# An antibody Fv against a MarR-type protein from Acidihalobacter aeolianus

How can one binder satisfy a surface that is both charged and greasy? This site, on the HTH marR-type domain-containing protein of Acidihalobacter aeolianus, places arginines, lysine and aspartate close to valine, proline and leucine. Charged groups generally need water or a polar partner, whereas nonpolar groups gain from being covered.

Target sequence: MRLTPRQIRALSMLGKNPVSRATLDEHAGCSNSPALIAGLRRMGLALPCTMVPCRDRDGRKTHYGLYRATGDDRRKIAELLGDSE

Starting Fv, heavy and light variable domains: VH: QVQLVQSGAEMKKPGSSVKVSCKASGGSSKNFFIDWVRQAPGQGLEWMGGISMLYGTAKYAEKFQGRLTITADRATNTAYMELSSLRFEDTAIYYCARPDVEGPVRLDLAYWGQGTLVTVSS VL: DIVMTQSPLSLPVTPGEPASISCRSNQSLLYRGAINVLNWYLQRPGQSPQVLIYFAEYRIPGVPDRFSGSGSGTDFTLKISRVEAEDVGVYYCMQDLEEPYTFGPGTKVDIK

Co-folded model of the target and the binder:
Amino acid sequence: MRLTPRQIRALSMLGKNPVSRATLDEHAGCSNSPALIAGLRRMGLALPCTMVPCRDRDGRKTHYGLYRATGDDRRKIAELLGDSE
Amino acid sequence: QVQLVQSGAEMKKPGSSVKVSCKASGGSSKNFFIDWVRQAPGQGLEWMGGISMLYGTAKYAEKFQGRLTITADRATNTAYMELSSLRFEDTAIYYCARPDVEGPVRLDLAYWGQGTLVTVSS
Amino acid sequence: DIVMTQSPLSLPVTPGEPASISCRSNQSLLYRGAINVLNWYLQRPGQSPQVLIYFAEYRIPGVPDRFSGSGSGTDFTLKISRVEAEDVGVYYCMQDLEEPYTFGPGTKVDIK
């Protein structure tokens, strides 16, 4: 399977750690991470998004979305990145 | 490189006040919350409160309300804590900490200063 | 306030052997049924605390894979699969789900 450079960067991050939408936009070189994630999900990845608590700049509790790779996702990511080389 | 550099050790008498500084440098963001955590000798860690470096809005653990003042100087990127009416049990190492906001998740209390020993004795 | 406890408080170890540290909270740390808001810190002798594990299970980049975190809700474990001399220090669990943020009392890991 041939991956785009954006997909390679996103999969490399998601294979290691949970990743926020903002981080995906910045480091994957994509201005629309929901579309990037939808594409990855069409390849068979789950990539659940969960809300996590944080403090805003005023110290008030808020939350943001965090994409995570499941155990099955990590296995598929390793296969995808290995096959693209 | 994120760094937090604190002011030096202090010797104080009961009933007096201490002011500790924490200068933040490095990283790509200047807009973060600085927390203060203390550690009494041989004891664990205790969160005291914190401040927004952008807005100067401070929050305090209830235990320290009335004795603790946290301030910020955005021009020098420095946070301060001042603890008044010092008691012997306030002898501790005082740490400042800031979040990692440059990585894949926002993680509070990720980078720590070197600590400032405050000794309260007669 | 969320009360954090740890056991054991002192853990003498032989290098190369595994170590296990328990952390408990008096309230669930599970946020929206999905994420446990629990972190693990190591404070080496004479040093500031450093974060090792966040959200109960994720290693900070650069932390060796001999460190692993697990658990959910109120009961959490940090494991070191093979203790090395550099792992000596005090390990703290911490919740930042709600203020005041609170730490466990610490587990001192030391070489026998």
């Amino acid at each position: 399977m041939r991956l785009t450079p954006r997909q390679i960067r996103a999969l490399s991050m998601l294979g290691k750690n949970p990743v926020s939408r903002a981080t995906l936009d910045e480091h994957a070189g994509c201005s629309n991470s929901p579309a990037l994630i939808a594409g990855l999900r069409r390849m068979g990845l789950a990539l659940p998004c969960t809300m996590v608590p944080c403090r805003d700049r005023d110290g008030r509790k808020t939350h943001y979305g965090l994409y995570r790779a499941t155990g099955d996702d990590r296995r598929k990511i390793a296969e995808l990145l290995g096959d693209s080389e | 490189q994120v760094q937090l550099v604190q002011s030096g050790a202090e010797m104080k008498k009961p009933g007096s006040s201490v002011k500790v500084s924490c200068k933040a440098s490095g990283g790509s963001s200047k807009n973060f919350f600085i927390d203060w955590v203390r550690q009494a000798p041989g004891q664990g860690l205790e969160w005291m409160g914190g401040i927004s470096m952008l807005y100067g809005t401070a929050k305090y653990a209830e235990k320290f309300q009335g004795r603790l003042t946290i301030t910020a100087d955005r021009a020098t990127n420095t946070a301060y804590m001042e603890l008044s009416s010092l008691r012997f049990e306030d002898t501790a190492i005082y740490y400042c900490a800031r979040p990692d906001v440059e990585g894949p998740v926002r993680l509070d209390l990720a980078y720590w200063g070197q600590g400032t020993l405050v000794t309260v004795s007669s | 306030d969320i009360v954090m406890t740890q056991s054991p408080l002192s853990l003498p170890v032989t290098p190369g052997e595994p170590a296990s540290i328990s952390c408990r909270s008096n309230q669930s740390l599970l946020y929206r049924g999905a994420i446990n808001v629990l972190n693990w810190y190591l404070q080496r002798p004479g040093q500031s605390p450093q974060v090792l594990i966040y959200f109960a299970e994720y290693r900070i980049p650069g932390v060796p894979d001999r460190f692993s975190g697990s658990g959910s809700g109120t009961d959490f474990t940090l494991k070191i699969s093979r203790v090395e001399a550099e792992d000596v220090g005090v390990y703290y669990c911490m919740q930042d789900l709600e203020e005041p943020y609170t730490f466990g009392p610490g587990t001192k890991v030391d070489i026998k």

All structures and effects on binding described here come from computation, not experiment. Antibody residues are labelled heavy or light and numbered sequentially along each chain. Each variant is built on the running best, initially the starting Fv, and compared with it.

## Heavy F33E

Should heavy F33E be a priority when choosing binders to make? No, predicted binding falls sharply.

Heavy Phe33, in CDR-H1, lies against target Arg55, Asp58 and Gly59. With glutamate there, the complex cannot be modelled reliably, so the new contacts are unknown. Losing a nonpolar surface and bringing a negative charge near target Asp58 are both plausible costs. The starting Fv remains the running best.

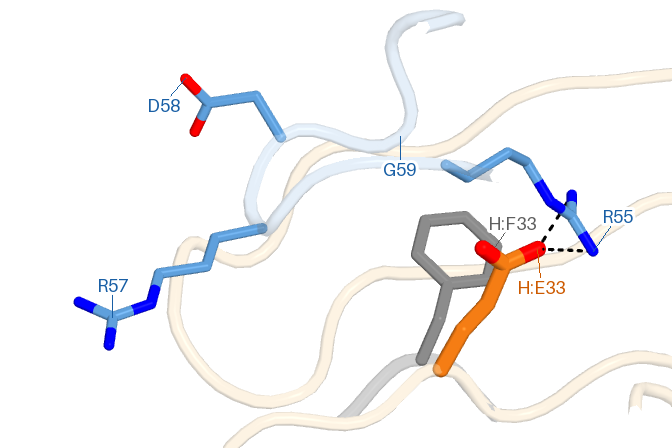
Heavy F33E near target Arg55, Arg57, Asp58 and Gly59, with the old side chain gray, the new one orange and target residues blue. The close-ups each come from a single predicted structure, whose polar contacts are dashed; the description keeps to bonds found in a majority of the models.

## Heavy S52R and light Y58I

Is binding preserved with heavy S52R and light Y58I? Yes, it is predicted to be essentially preserved.

In CDR-H2, heavy Ser52 hydrogen-bonds to the backbone of target Arg57, while arginine reaches the backbone of target Arg55 and Asp56 instead. In CDR-L2, light Ile58 keeps the tyrosine's contact with target Pro18 and adds target Arg68. Elsewhere, salt bridges form to target Lys61 and Arg68 as hydrogen bonds to target Thr23, Gly59 and Lys61 disappear. Gains and losses may cancel, and neither mutation is kept.

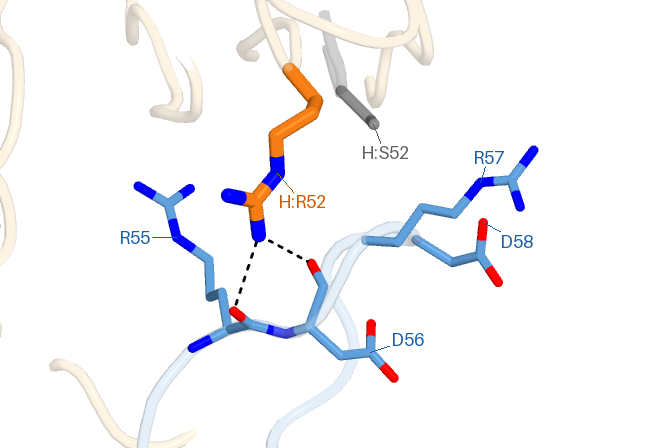
Heavy S52R with target Arg55, Asp56, Arg57 and Asp58.

## Light Y101R

What is the expected effect of light Y101R on binding? It is expected to have little effect.

Light Tyr101, in CDR-L3, rests against target Arg55 and Lys61 and hydrogen-bonds to the lysine. Arginine replaces these contacts with a positive charge close to both. That looks unfavorable, and the contacts do not explain why it is tolerated. The running best is unchanged.

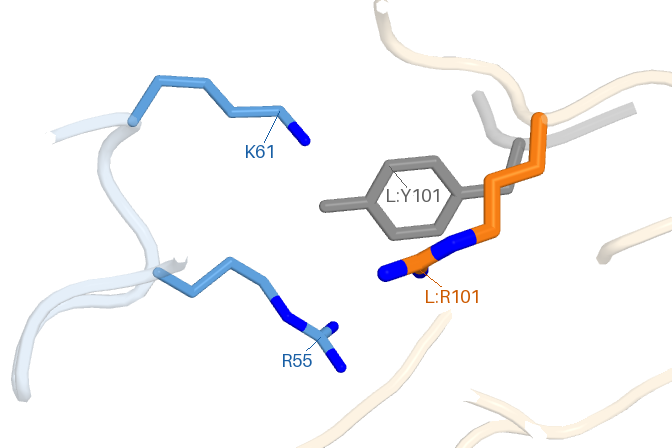
Light Y101R with target Arg55 and Lys61.

## Light E98Q

Does light E98Q deserve priority? There is no particular reason to choose it, as predicted binding is about the same.

Neither glutamate nor glutamine at this CDR-L3 position makes lasting contact with the target. Removing the charge therefore breaks no direct interaction, which probably accounts for the result. The mutation is set aside.

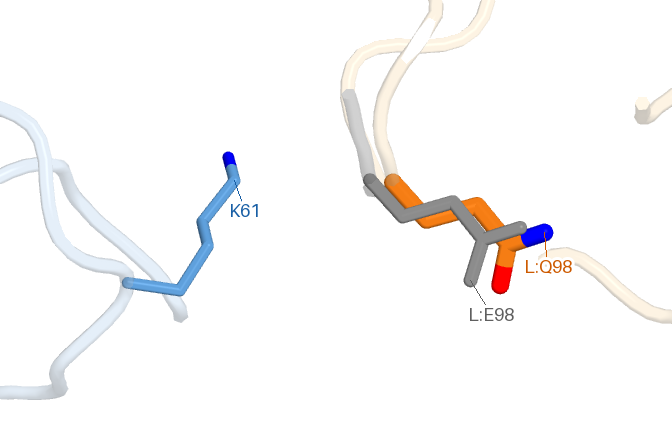
Light E98Q with target Lys61.

## Heavy T57I and G103D

Does binding hold up with heavy T57I and G103D? Yes, the modelled binding is essentially preserved.

In CDR-H2, heavy Thr57 only grazes target Asp58, and isoleucine makes fuller contact. In CDR-H3, the backbone hydrogen bond from heavy Gly103 to target Thr23 is lost with aspartate. Heavy Ser52 and Pro104 also lose hydrogen bonds, while heavy Asp108 and light Asp96 gain salt bridges to target Lys61. This looks like another even exchange, and neither mutation goes forward.

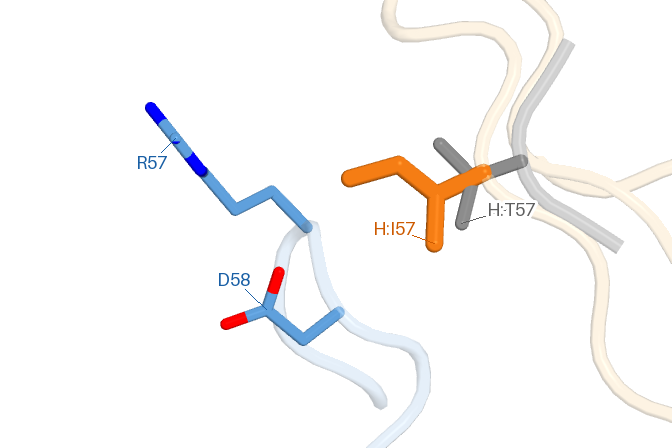
Heavy T57I with target Arg57 and Asp58.

## Light V37S

In brief, what should light V37S do to binding? No appreciable effect is expected.

Light Val37, in CDR-L1, sits against target Pro53, which the smaller, polar serine scarcely reaches. Contacts shift elsewhere too, including a new hydrogen bond from light Tyr101 to target Arg55. The valine's contact seems to be worth little, or its loss is offset. The starting Fv remains the running best.

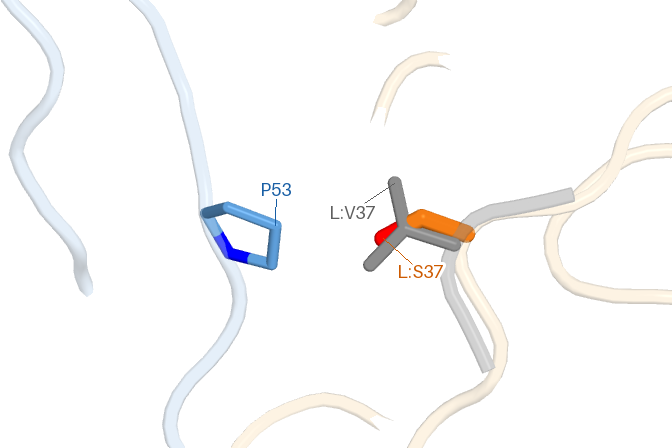
Light V37S with target Pro53.

## Heavy S52G

Should heavy S52G be prioritized? Yes, predicted binding rises.

Glycine gives up the serine's hydrogen bond to the backbone of target Arg57, and heavy Tyr55 loses its contact with that arginine. These losses do not explain the gain. Glycine may let CDR-H2 settle into a more comfortable shape, although simple crowding is doubtful because the variant with arginine here holds level. This variant becomes the running best.

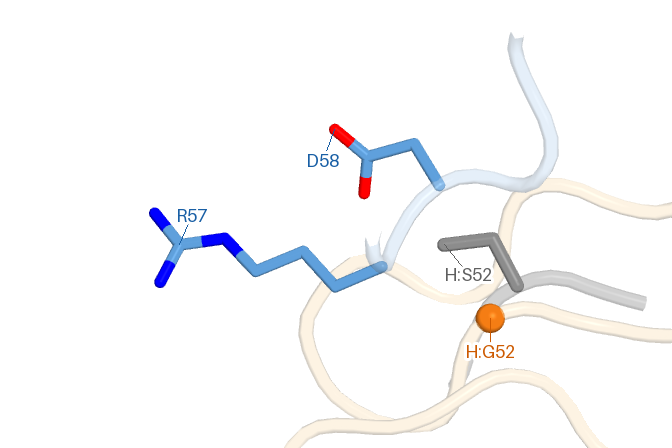
Heavy S52G with target Arg57 and Asp58.

## Heavy R106V

Is binding preserved in the heavy R106V variant? No, it is predicted to be reduced.

Heavy Arg106, in CDR-H3, hydrogen-bonds through its backbone to target Tyr64. Valine keeps that bond and adds contact with target Cys54 and Tyr64, and heavy Asn31 gains contact with target Arg57. However, heavy Pro104 and Val105 lose their hold on target Asn17 and Pro18. A short, branched side chain may shift the loop at its neighbors' expense. The mutation is dropped.

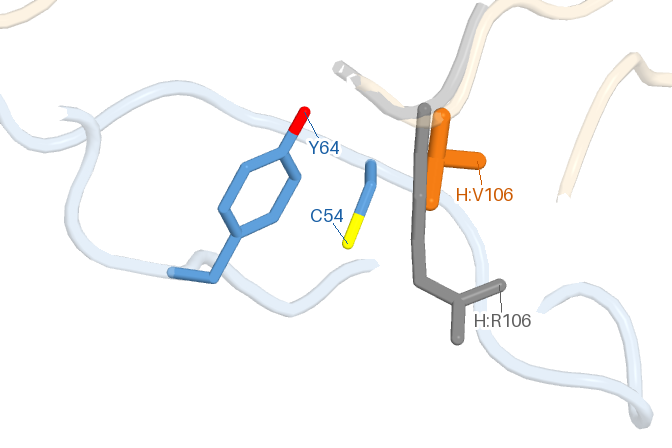
Heavy R106V with target Cys54 and Tyr64.

## Heavy R106K and light Y101F

What effect is expected from heavy R106K together with light Y101F? They are expected to enhance binding.

Heavy Lys106 retains the positive charge and the backbone bond to target Tyr64, and now also lies against that tyrosine. Light Phe101 stays against target Arg55, but gives up the contact with target Lys61 and the hydroxyl's hydrogen bonds to both. Those bonds appear dispensable, consistent with the tolerance of light Y101R. Neither mutation can be credited alone, and both enter the running best.

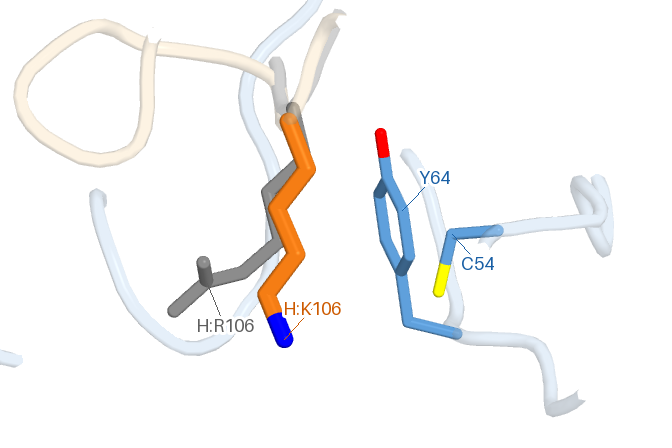
Heavy R106K with target Cys54 and Tyr64.

## Heavy L54R

Is heavy L54R worth prioritizing? Not particularly, since computed binding hardly changes.

Heavy Leu54, in CDR-H2, brushes target Arg57, and arginine brushes target Asp58 instead. Opposite charges come near each other but form no salt bridge, suggesting that this position is too peripheral to matter much. The running best stands.

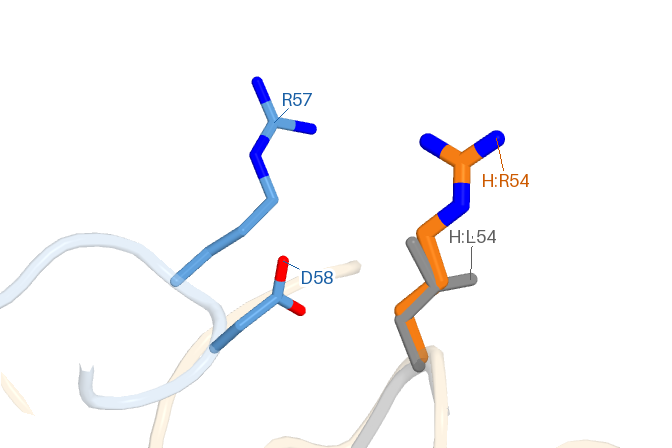
Heavy L54R with target Arg57 and Asp58.

## Heavy K106N

Does heavy K106N preserve binding? No, the prediction is for weaker binding.

Asparagine keeps both the backbone bond and the side-chain contact with target Tyr64, so the contacts do not explain the decline. Valine and asparagine are both shorter than arginine and lysine, and both are neutral. The position may therefore favor length, positive charge or both. Heavy Lys106 stays.

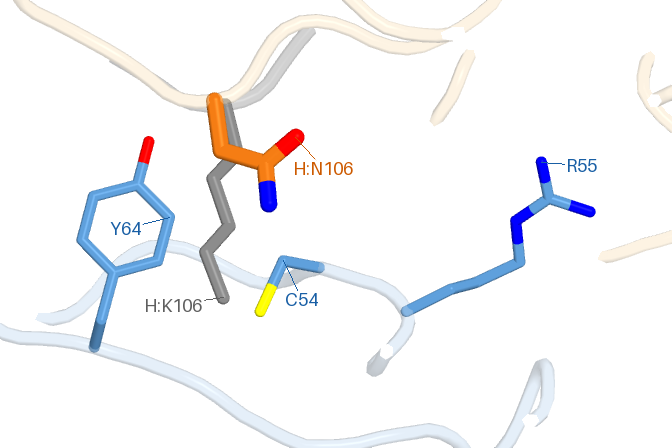
Heavy K106N with target Cys54, Arg55 and Tyr64.

## Heavy Y55K, heavy V101Y and light R32K

How are heavy Y55K, heavy V101Y and light R32K expected to affect binding? Together they are expected to enhance it.

In CDR-H2, heavy Lys55 keeps the tyrosine's contact with target Asp58 and adds a salt bridge, though it also approaches the like-charged target Arg60. In CDR-H3, heavy Tyr101 reaches target Arg57, where valine has no steady partner. In CDR-L1, light position 32 stays marginal, moving from target Met51 and His63 toward target Thr50. Heavy Asn31 also gains a backbone hydrogen bond to target Arg57.

Pairing a charge and laying a ring against an arginine are both plausible benefits, but their shares cannot be separated. All three mutations join the running best.

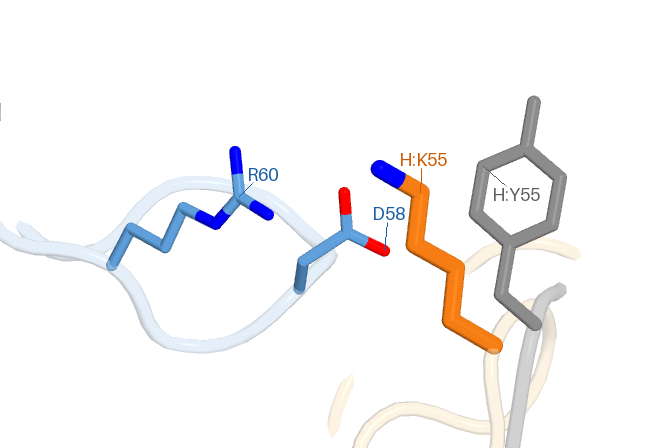
Heavy Y55K with target Asp58 and Arg60.

## Light Y31Q and Y58K

Should light Y31Q with Y58K be high on the list to make? No, predicted binding falls.

Light Tyr31, in CDR-L1, covers target Val52, Pro53 and His63 and hydrogen-bonds to the histidine, whereas glutamine retains only the proline contact. Light Tyr58 meets target Asn17 and Pro18, and lysine likewise retains only the proline. Among other shifts, heavy Lys106 loses its backbone bond to target Tyr64. Flexible polar chains probably cover this surface less well than rings, though either mutation could be responsible. Neither is kept.

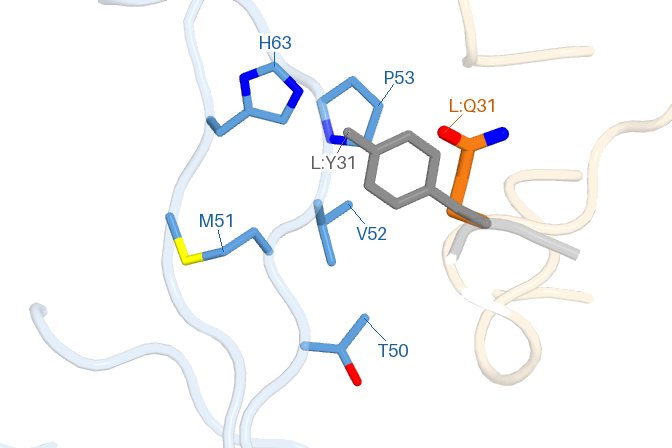
Light Y31Q with target Thr50, Met51, Val52, Pro53 and His63.

## Light V37F

Is binding preserved with light V37F? It is predicted to be preserved and improved.

In the running best, light Val37 no longer touches the target consistently. Phenylalanine spans the gap to target Pro53, and aromatic rings generally sit well against proline. Light Tyr31 and Ile35 gain contacts with target Thr50 and Val52, while light Tyr54 and Phe55 lose contacts with target Pro18 and Val52.

Serine is neutral here and phenylalanine helps, suggesting that valine leaves useful space unfilled. This variant becomes the running best.

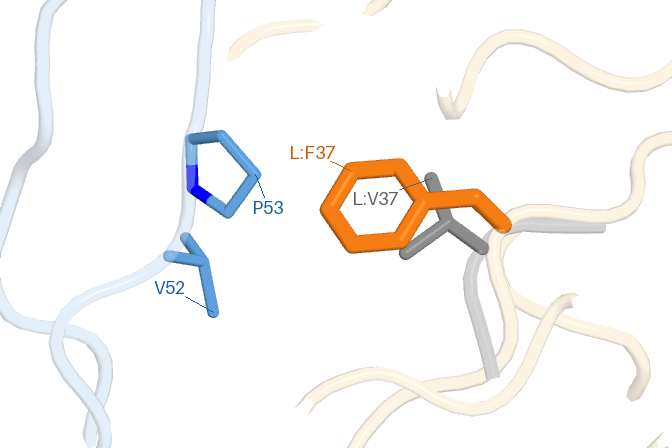
Light V37F with target Val52 and Pro53.

## Heavy F33L, heavy P104I and light I35V

What is the expected effect of combining heavy F33L, heavy P104I and light I35V? Binding is expected to stay about the same.

Heavy Leu33 keeps contact with target Arg55 and Gly59, exchanging target Asp58 for Arg57. Heavy Ile104 preserves the proline's backbone hydrogen bonding to target Ser20 and adds contact with target Asn17. In CDR-L1, light Val35 still meets target Leu66 but lets go of target Val52. Elsewhere, light Glu99 loses a salt bridge to target Arg55. These nonpolar swaps seem tolerable as a group, but none is carried forward.

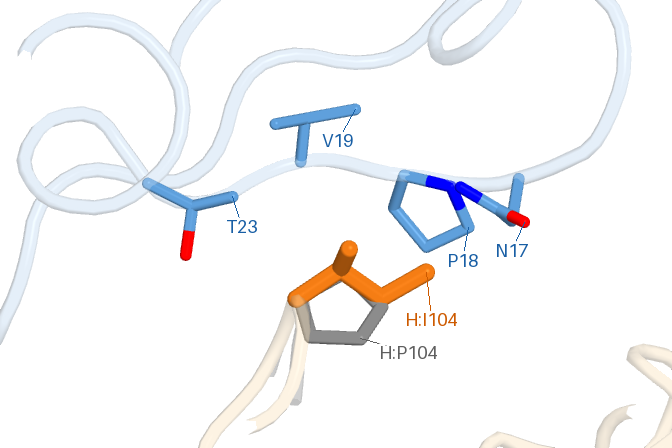
Heavy P104I with target Asn17, Pro18, Val19 and Thr23.

## Light F55W and Y58F

Do light F55W and Y58F merit priority? No, the modelled binding weakens.

In CDR-L2, light Phe55 touches target Leu66, and tryptophan extends to target Pro18 and Val52 as well. Light Phe58 keeps the tyrosine's contacts with target Asn17 and Pro18 and adds target Arg68. In CDR-L1, however, light Tyr31 loses target Thr50 and Val52, and light Ala34 loses target Thr50, although light Phe37 gains target Val52. The larger ring may displace the neighboring loop, but the missing hydroxyl could also matter. Both mutations are dropped.

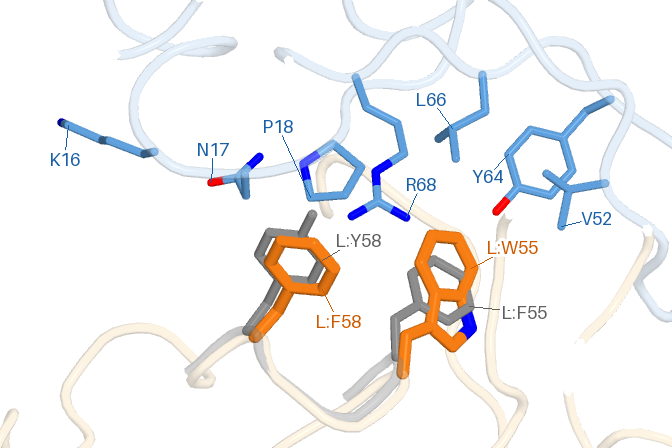
Light F55W and Y58F with target Lys16, Asn17, Pro18, Val52, Tyr64, Leu66 and Arg68.

## Heavy F33I

Does the heavy F33I variant retain binding? Yes, predicted binding is essentially preserved.

Isoleucine maintains the phenylalanine's contacts with target Arg55 and Gly59 but not Asp58. Heavy Ser29 gains a hydrogen bond to target Arg57, while heavy Lys59 no longer rests against target Gly59. Considered alongside leucine and glutamate, this suggests that the position needs nonpolar bulk, though not necessarily a ring. The running best is unchanged.

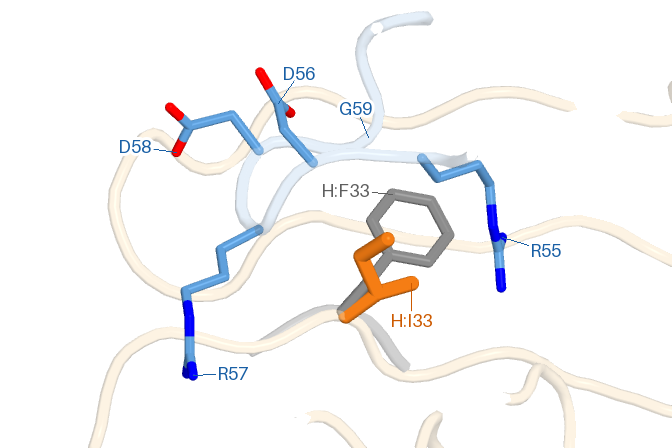
Heavy F33I with target Arg55, Asp56, Arg57, Asp58 and Gly59.

## What this target wants from a binder

The best design overall carries heavy S52G, Y55K, V101Y and R106K with light R32K, V37F and Y101F. It is predicted to bind far better than the starting Fv, and its interface is modelled with confidence.

Final sequence: VH: QVQLVQSGAEMKKPGSSVKVSCKASGGSSKNFFIDWVRQAPGQGLEWMGGIGMLKGTAKYAEKFQGRLTITADRATNTAYMELSSLRFEDTAIYYCARPDYEGPVKLDLAYWGQGTLVTVSS VL: DIVMTQSPLSLPVTPGEPASISCRSNQSLLYKGAINFLNWYLQRPGQSPQVLIYFAEYRIPGVPDRFSGSGSGTDFTLKISRVEAEDVGVYYCMQDLEEPFTFGPGTKVDIK

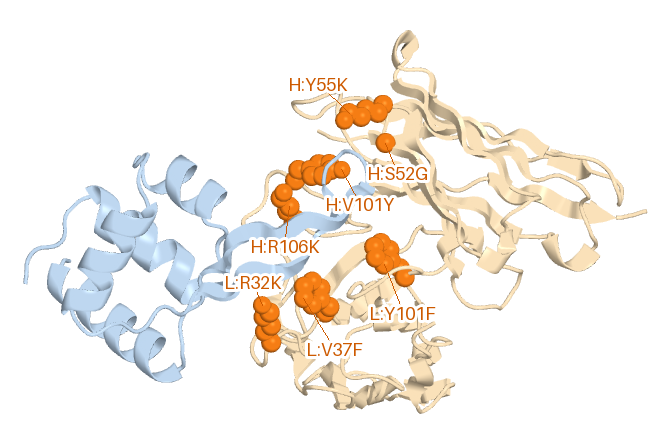
The final complex, with the target pale blue, the binder pale orange and side chains that differ from the start as orange spheres.

Around target Arg55 to Gly59, the predictions favor paired charges alongside nonpolar cover. Heavy Asp35, heavy Asp108 and light Glu99 form salt bridges with target Arg55, while heavy Phe33 and light Phe101 lie against it. Heavy Lys55 pairs with target Asp58 and heavy Tyr101 covers target Arg57, though these two are tested only within a group. Glycine is preferred at heavy 52.

CDR-H3 uses its backbone to hydrogen-bond with target Ser20, Thr23 and Tyr64, and does best with a long, positive side chain at heavy 106. Across target Pro18, Val52, Pro53 and Leu66, the predictions favor aromatic cover, most clearly phenylalanine at light 37, with light Tyr31, Phe55 and Tyr58 retained.

They argue against glutamate at heavy 33, short neutral residues at heavy 106, and replacing both light Tyr31 and Tyr58 with flexible polar chains. They also disfavor light F55W with Y58F, where added contacts at the mutated positions come with losses in the neighboring loop.